# Shaping a minibinder against a Streptomyces regulator

A methionine at the very start of a helix marks this site on an AfsR/SARP family transcriptional regulator from Streptomyces. Around it lay small and hydrophobic side chains, interspersed with arginines and glutamates.

Target sequence: GVQVEMEVRRLEEGRLCALDQRIEADLRLGRHRELLAELTVLVARYRNHESLHAQFMLALHRSGRRGEALEVYQRLRATLVRDLGLEPSMGLRRLQHSILHAGPDPATAPAPRTTAHPLVPAG

Starting binder, 84 residues: MESIEERIDIAFYFKGKPYLKQAIAKGLTFDDFSDERIEDLYNELLEEAGVNPDDDPELIKKDRKSFRSDLKELFDDVAAEASQ

Folding the sequences together gives this model.
Amino acid sequence: GVQVEMEVRRLEEGRLCALDQRIEADLRLGRHRELLAELTVLVARYRNHESLHAQFMLALHRSGRRGEALEVYQRLRATLVRDLGLEPSMGLRRLQHSILHAGPDPATAPAPRTTAHPLVPAG
Amino acid sequence: MESIEERIDIAFYFKGKPYLKQAIAKGLTFDDFSDERIEDLYNELLEEAGVNPDDDPELIKKDRKSFRSDLKELFDDVAAEASQ
């Protein structure tokens, strides 16, 4: 019934929170390449989960796969707009801009629009 | 190697957003954040990002000036998410 469904949702949210924290720790330890297969499955399953997509973007970026990280962002944005009528948070938009400008071809990077922080690519 | 800006943006998202989610869950509004608390949060952000302000003082000076506005925007985004 409704109470069982609500309790299952609460347990699932708790499991996702713990998983999110474990993945963050693995990223801090430099295990980004090891996470890619797991994160591929997670973002396909949880298409609206901003934090998991942010973690996948970072793992891809640190693995030298900048273009794929940007594609992950665009898919999340499209899904959030379509399903919830939301844009990604400002923090994620900042992260996306940093990844976009970090590559060897800054001529393809869009100009910042609404933040006070200019994005400066890494080396 | 990630730039200073990248490290700050990574820390801003992965530590800043959960912190604000917890603050909003406790019933805080952005007006509850004193100037002193916001300054402390920025210093904590630099520490989380592994950034020594002396490595690029002009960048940090500029980033610090806009931090209140950026934090407010992120706060409003997180608050909007919570109301769904």

Every structure and every verdict on binding here came from calculation, not experiment.

The binder met the target mainly through helices 1 and 3. Each trial edited the baseline, meaning the best design up to that point, and was compared with it.

## 1. D70I

D70I was predicted to destabilize the complex severely. In binder helix 3, D70 had rested against target M90 and formed a salt bridge with target R94. Isoleucine still touched R94 but could not pair with its charge, and it lost M90. Those losses probably outweighed a new contact between binder F14 and target E24.

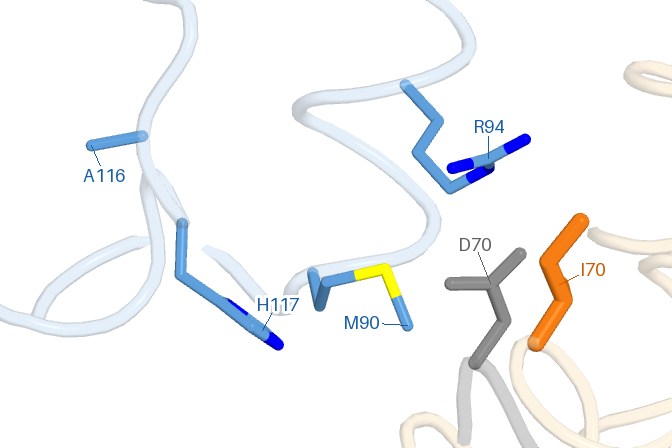
D70I near target M90 and R94, with the old side chain gray, the new one orange and target residues blue. Throughout, dashed lines are the polar contacts of just the one model drawn; the discussion ignores those that don't recur across predictions.

## 2. E2D

With E2D, predicted binding was much weaker. This loop residue near the binder's N-terminus formed a salt bridge with target R62 both before and after. However, the binder moved, and its F14 lost contact with target L58. The shorter acid may have needed that movement to reach the arginine.

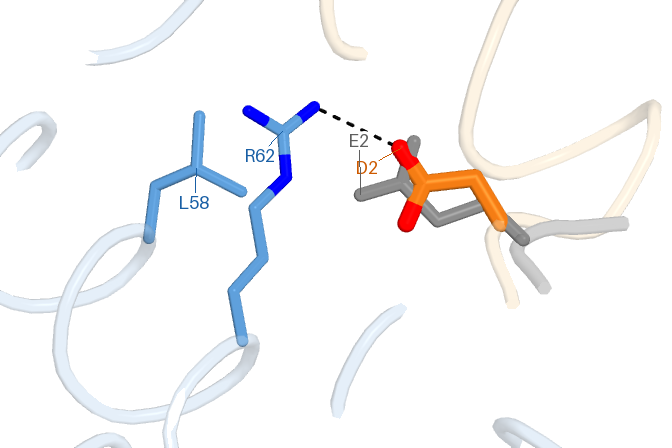
E2D beside target L58 and R62.

## 3. E6L/D9A/I10T

The helix 1 edits E6L/D9A/I10T were computed to be favorable and gave a new baseline. Binder E6 had hydrogen-bonded to target H61 and touched S98 and A102; leucine lay against H61, S98 and I99. Binder D9 had a salt bridge to target R94 and a hydrogen bond to S98, whereas alanine nestled against R94 and L95. At position 10, threonine only grazed target L58, which isoleucine had contacted firmly. Binder F14 also gained target E24.

Nonpolar side chains may suit the surface around L95 and I99 better than acids, which are costly to strip of water. No edit was tested alone, so the credit belonged to the group.

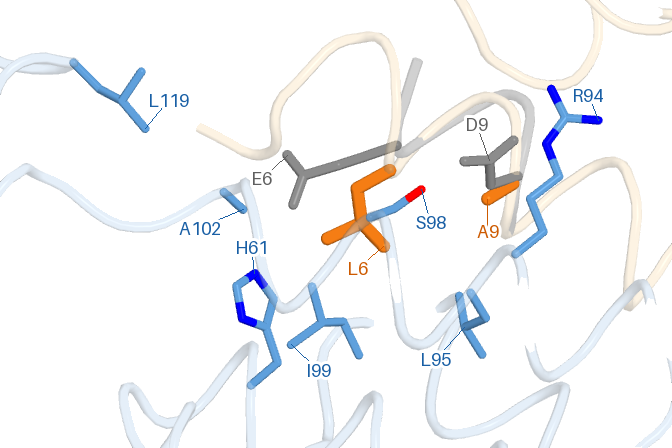
E6L and D9A with target H61, R94, L95, S98 and I99.

## 4. A9W/F14H/E73D

A9W/F14H/E73D was predicted to be highly damaging. The variant could not be placed reliably, so its contacts were unknown. Previously, binder A9 had touched target R94 and L95, F14 had covered E24, A54 and Q55, and E73 in helix 3 had met M90 and paired with R93. Tryptophan might crowd the alanine's space, histidine is more polar than phenylalanine, and aspartate has less reach than glutamate. Any of these could have contributed.

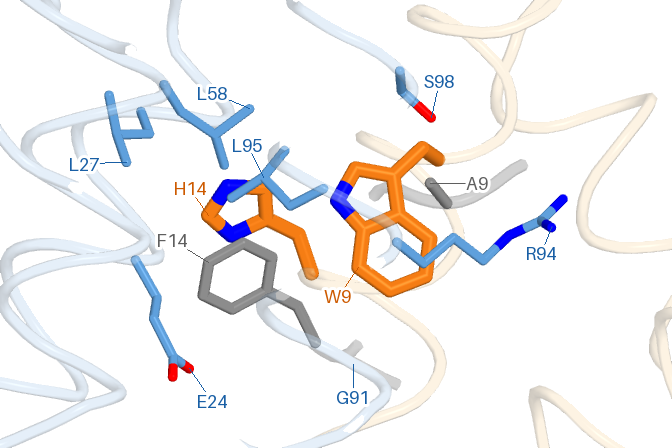
A9W and F14H near target E24, L58, R94 and L95.

## 5. F14S

Predicted binding fell sharply with F14S. Serine in helix 1 made a hydrogen bond to target E24 but gave up the ring's packing against E24, A54 and Q55. Binder F12 also lost target M90. An added hydrogen bond apparently could not repay the loss of a broad nonpolar surface.

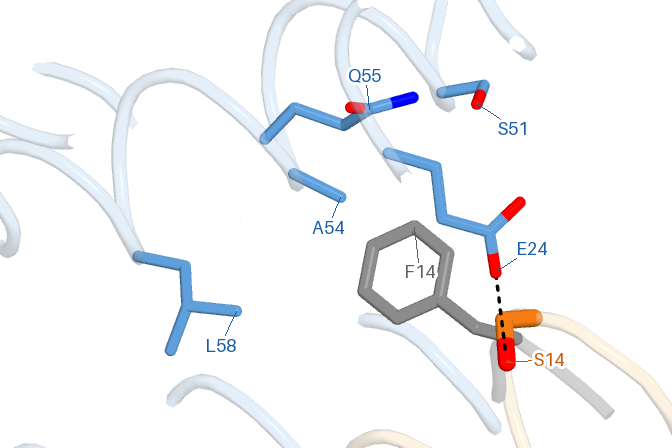
F14S facing target E24, A54 and Q55.

## 6. Y13F

Y13F was predicted to be tolerated, with no clear gain, and was not kept. In helix 1, tyrosine had hydrogen-bonded to target E50 while its ring sat among S51, A54, G91 and L92. Phenylalanine kept those neighbors and touched E50 without the bond, suggesting that the ring did most of the work.

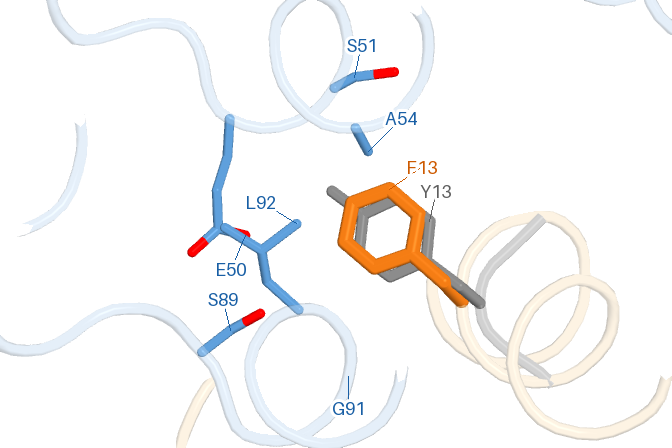
Y13F among target E50, S51, A54, G91 and L92.

## 7. E2D

On the baseline carrying E6L/D9A/I10T, E2D left predicted binding essentially unchanged and was not adopted. Aspartate preserved both the packing and the salt bridge with target R62, and binder L6 gained target L58. The contrast with trial 2 suggested that the cost of a shorter acid depended on its surroundings.

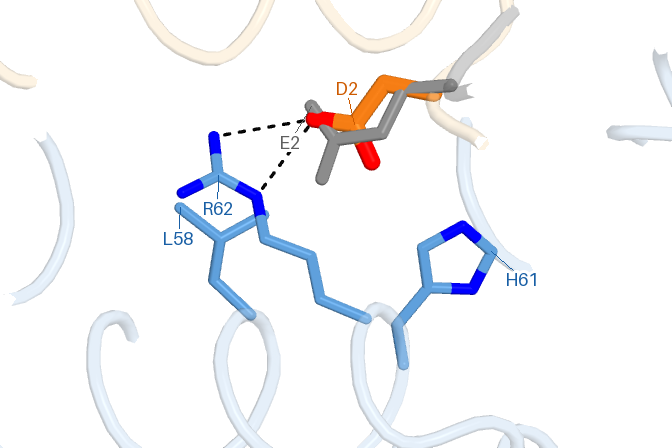
E2D near target L58, H61 and R62, with the old binder overlaid on the new pose.

## 8. L74Y

L74Y was predicted to stabilize the complex and joined the baseline. Leucine in helix 3 had only brushed target M90, while tyrosine reached G91. Glycine has no side chain and leaves the helix backbone exposed, so a flat ring may have filled space that leucine left open.

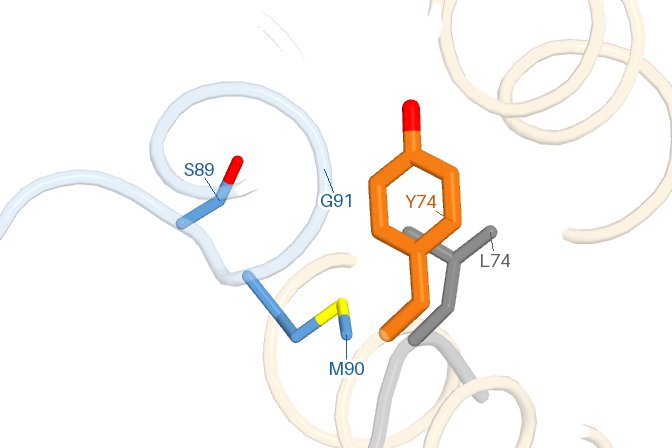
L74Y beside target S89, M90 and G91.

## 9. Y13F/K15I/D70E

Y13F/K15I/D70E was computed to be strongly unfavorable. Binder position 13 lost its contact with target E50 and a hydrogen bond to the S51 backbone. In helix 1, I15 replaced a potentially repulsive lysine with packing against target R28, and E70 kept the R94 salt bridge.

These local changes looked mild, but the binder repositioned: F12 lost target R94, Y74 lost G91, and D77 lost S89. That wider disruption may explain the result, though it could not be assigned to one edit.

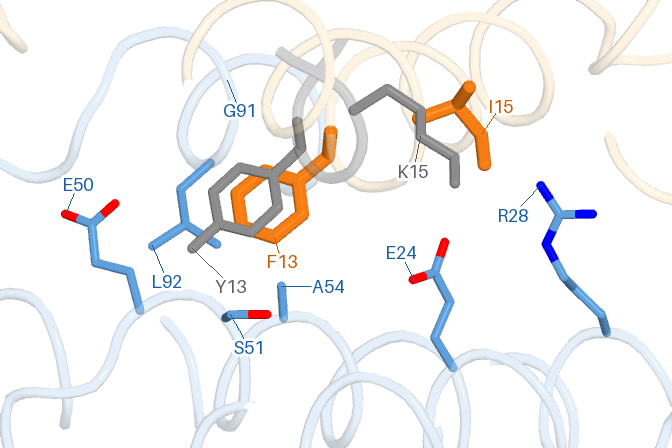
Y13F and K15I with target R28, E50, S51, A54 and G91.

## 10. E2A/D63Q/D77P

For E2A/D63Q/D77P, predicted binding was far weaker, and no dependable binding arrangement emerged. The edits removed the charges that binder E2 and helix 3 residue D63 had paired with target R62 and R94, respectively. Further along that helix, D77 had touched target S89 and hydrogen-bonded to the M90 backbone. Proline cannot make that side-chain bond and tends to disrupt helices, so there were several plausible causes.

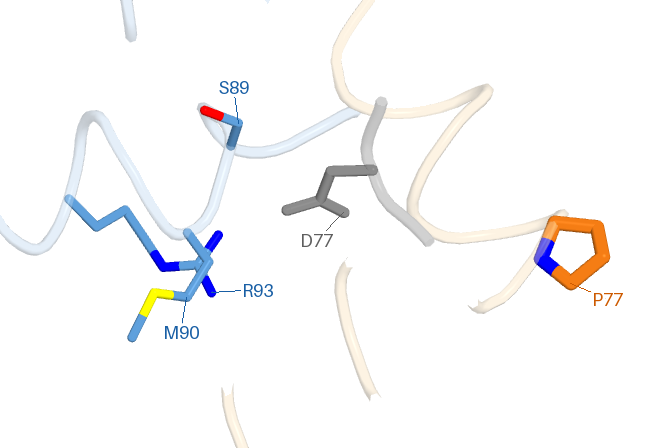
D77P near target S89, M90 and R93, with the variant superimposed on the earlier pose.

## 11. D77N

D77N was predicted to destabilize the complex greatly. Asparagine held no lasting contact with the target, giving up S89 and the bond to the M90 backbone. The binder shifted, with F12 losing target R94 and Y74 losing G91, although K17 gained a hydrogen bond to S89.

Exposed backbone NH groups at the start of a helix make good partners for a carboxylate. Because asparagine is similar in size to aspartate, the negative charge probably mattered here.

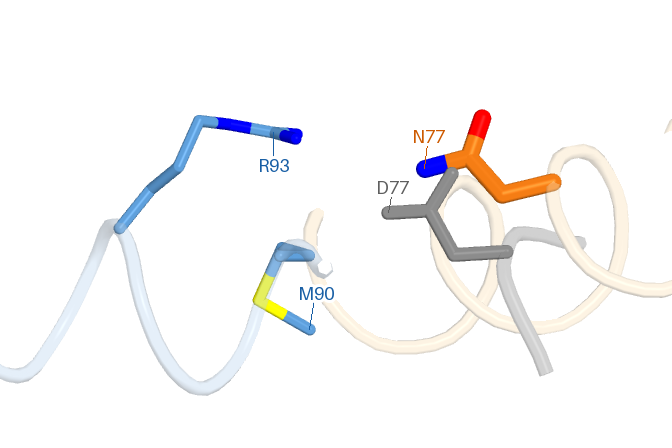
D77N near target M90 and R93, with the old binder overlaid on the new pose.

## 12. Y13F

With Y74 present, Y13F was predicted to be advantageous and entered the baseline. The ring retained target E50, S51, A54, G91 and L92, losing only the hydrogen bond to the S51 backbone. The binder adjusted its position, and F14 gained target L58. Removing the hydroxyl may have let the neighboring rings settle better, a benefit not evident in trial 6.

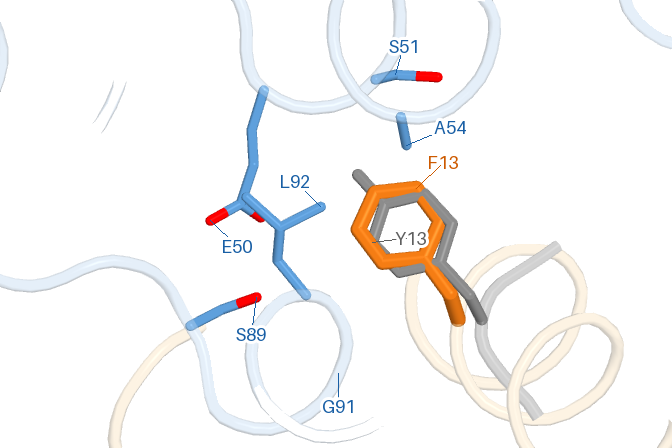
Y13F surrounded by target E50, S51, A54, G91 and L92.

## 13. E73D

E73D was computed to be very unfavorable. Binder E73 had leaned against target M90, and the variant's placement was too uncertain to read contacts from. With the charge conserved, glutamate's extra length or greater helix propensity might have mattered. This edit may also have contributed in trial 4.

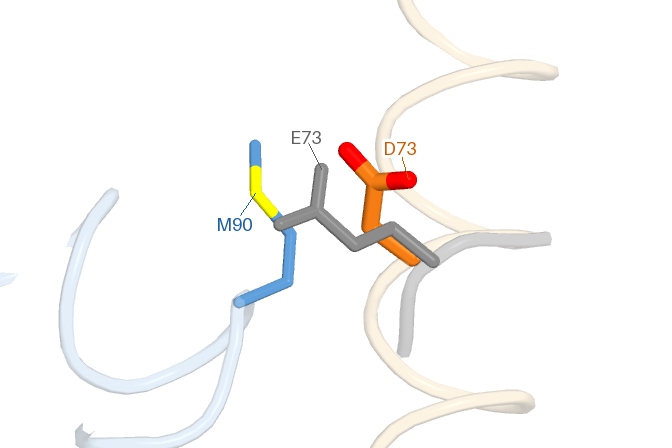
E73D beside target M90, with the variant superimposed on the earlier pose.

## 14. E2Q/F14M/D77E

E2Q/F14M/D77E made predicted binding much weaker. Binder Q2 lost the salt bridge to target R62. M14 retained target E24 and Q55 but not A54 or L58, and binder K17 lost its pairing with target E50. E77 kept the M90 backbone bond and added a salt bridge to target R93. The losses along the binder's N-terminal stretch seemed the likelier cause, but no edit was isolated.

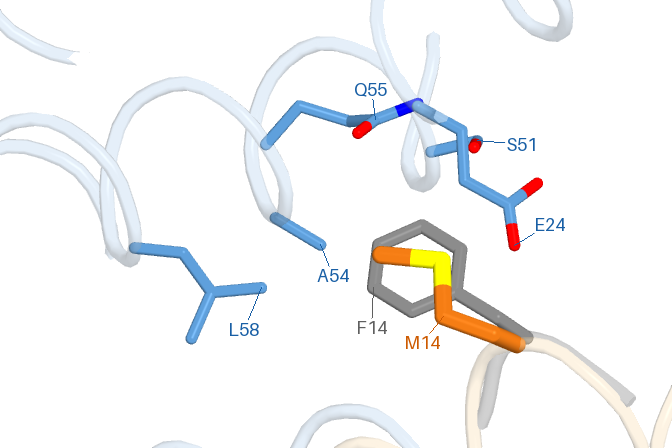
F14M facing target E24, A54, Q55 and L58.

## 15. E2W/E5N/D70L

E2W/E5N/D70L was predicted to be severely damaging. Binder W2 lay against target L58 and R62, and L70 against M90 and R94, but both had lost their salt bridges. In helix 1, N5 scarcely reached target S98, with which E5 had shared a backbone hydrogen bond. The binder also moved. As in trial 1, nonpolar contact seemed a poor substitute for charge pairing, although here the effects were entangled.

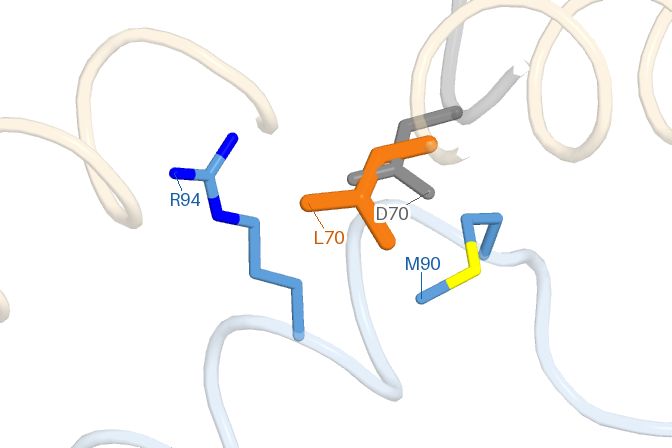
D70L beside target M90 and R94.

## 16. E2D

On the baseline containing F13 and Y74, E2D was predicted to destabilize the complex heavily. Binder E2 had paired with target R62, but the variant yielded no trustworthy placement. The contacts did not explain the difference from trial 7.

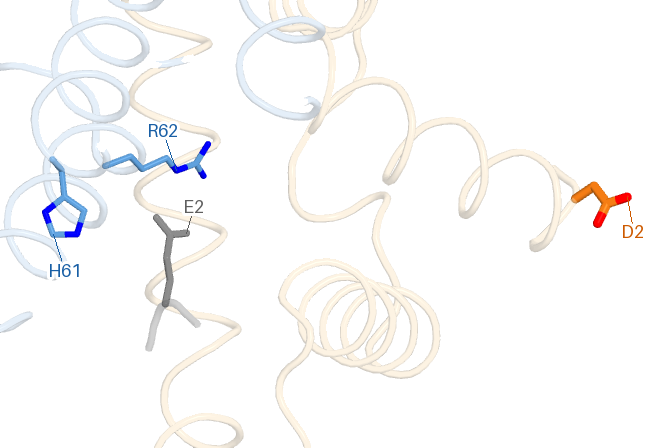
E2D near target H61 and R62, with the variant superimposed on the earlier pose.

## 17. E2D/K61A/V78L

E2D/K61A/V78L was predicted to be tolerated, scoring level with the baseline, which was retained. Binder D2 kept the salt bridge to target R62, and L6 gained target I99 as the binder shifted. Helix 3 positions 61 and 78 had no persistent target contact before or after. They may have offset E2D indirectly, but the contacts did not show how.

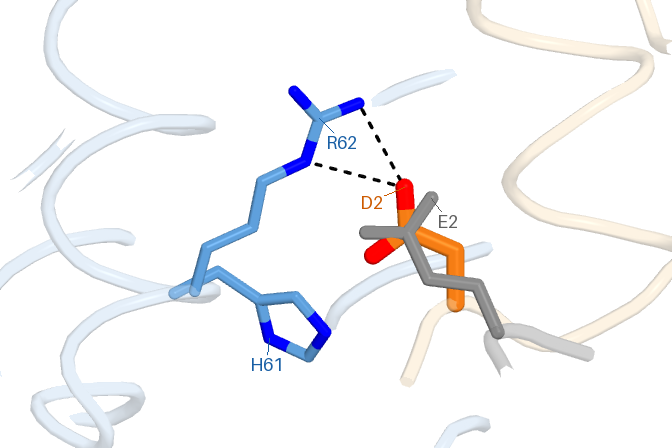
E2D beside target H61 and R62.

## What this target wants

The best design came from trial 12 and carried E6L/D9A/I10T/Y13F/L74Y. Its interface was modelled with confidence, and its predicted binding was far stronger than that of the start.

Final sequence: MESIELRIATAFFFKGKPYLKQAIAKGLTFDDFSDERIEDLYNELLEEAGVNPDDDPELIKKDRKSFRSDLKEYFDDVAAEASQ

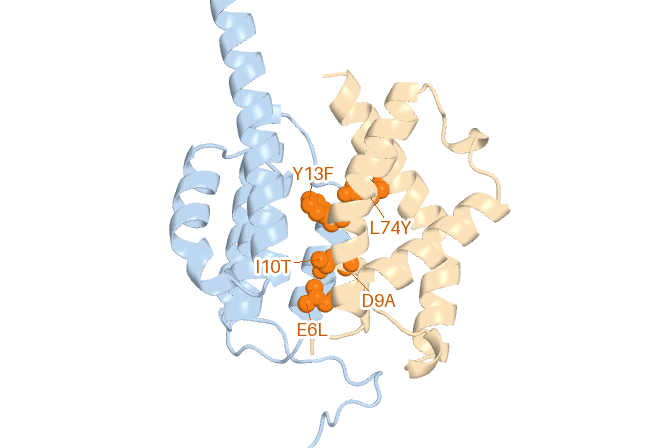
The final complex, with the target pale blue, the binder pale orange and side chains that differ from the start as orange spheres.

The predictions favored an aromatic center: binder F13 among target A54, G91 and L92, F14 across A54, Q55 and L58, and Y74 against S89, M90 and G91. Phenylalanine's advantage over tyrosine at position 13 appeared only with Y74 present. Nearby, L6, A9 and T10 were favored as a set.

Around that center, the predictions favored keeping the binder's acids: D70 at target R94, E73 against M90, D77 at the M90 backbone, and E2 at R62, where aspartate was erratic and never an improvement. They argued against shrinking F14 to serine, shortening E73, neutralizing D77, or trading the charge of D70 for hydrophobic bulk.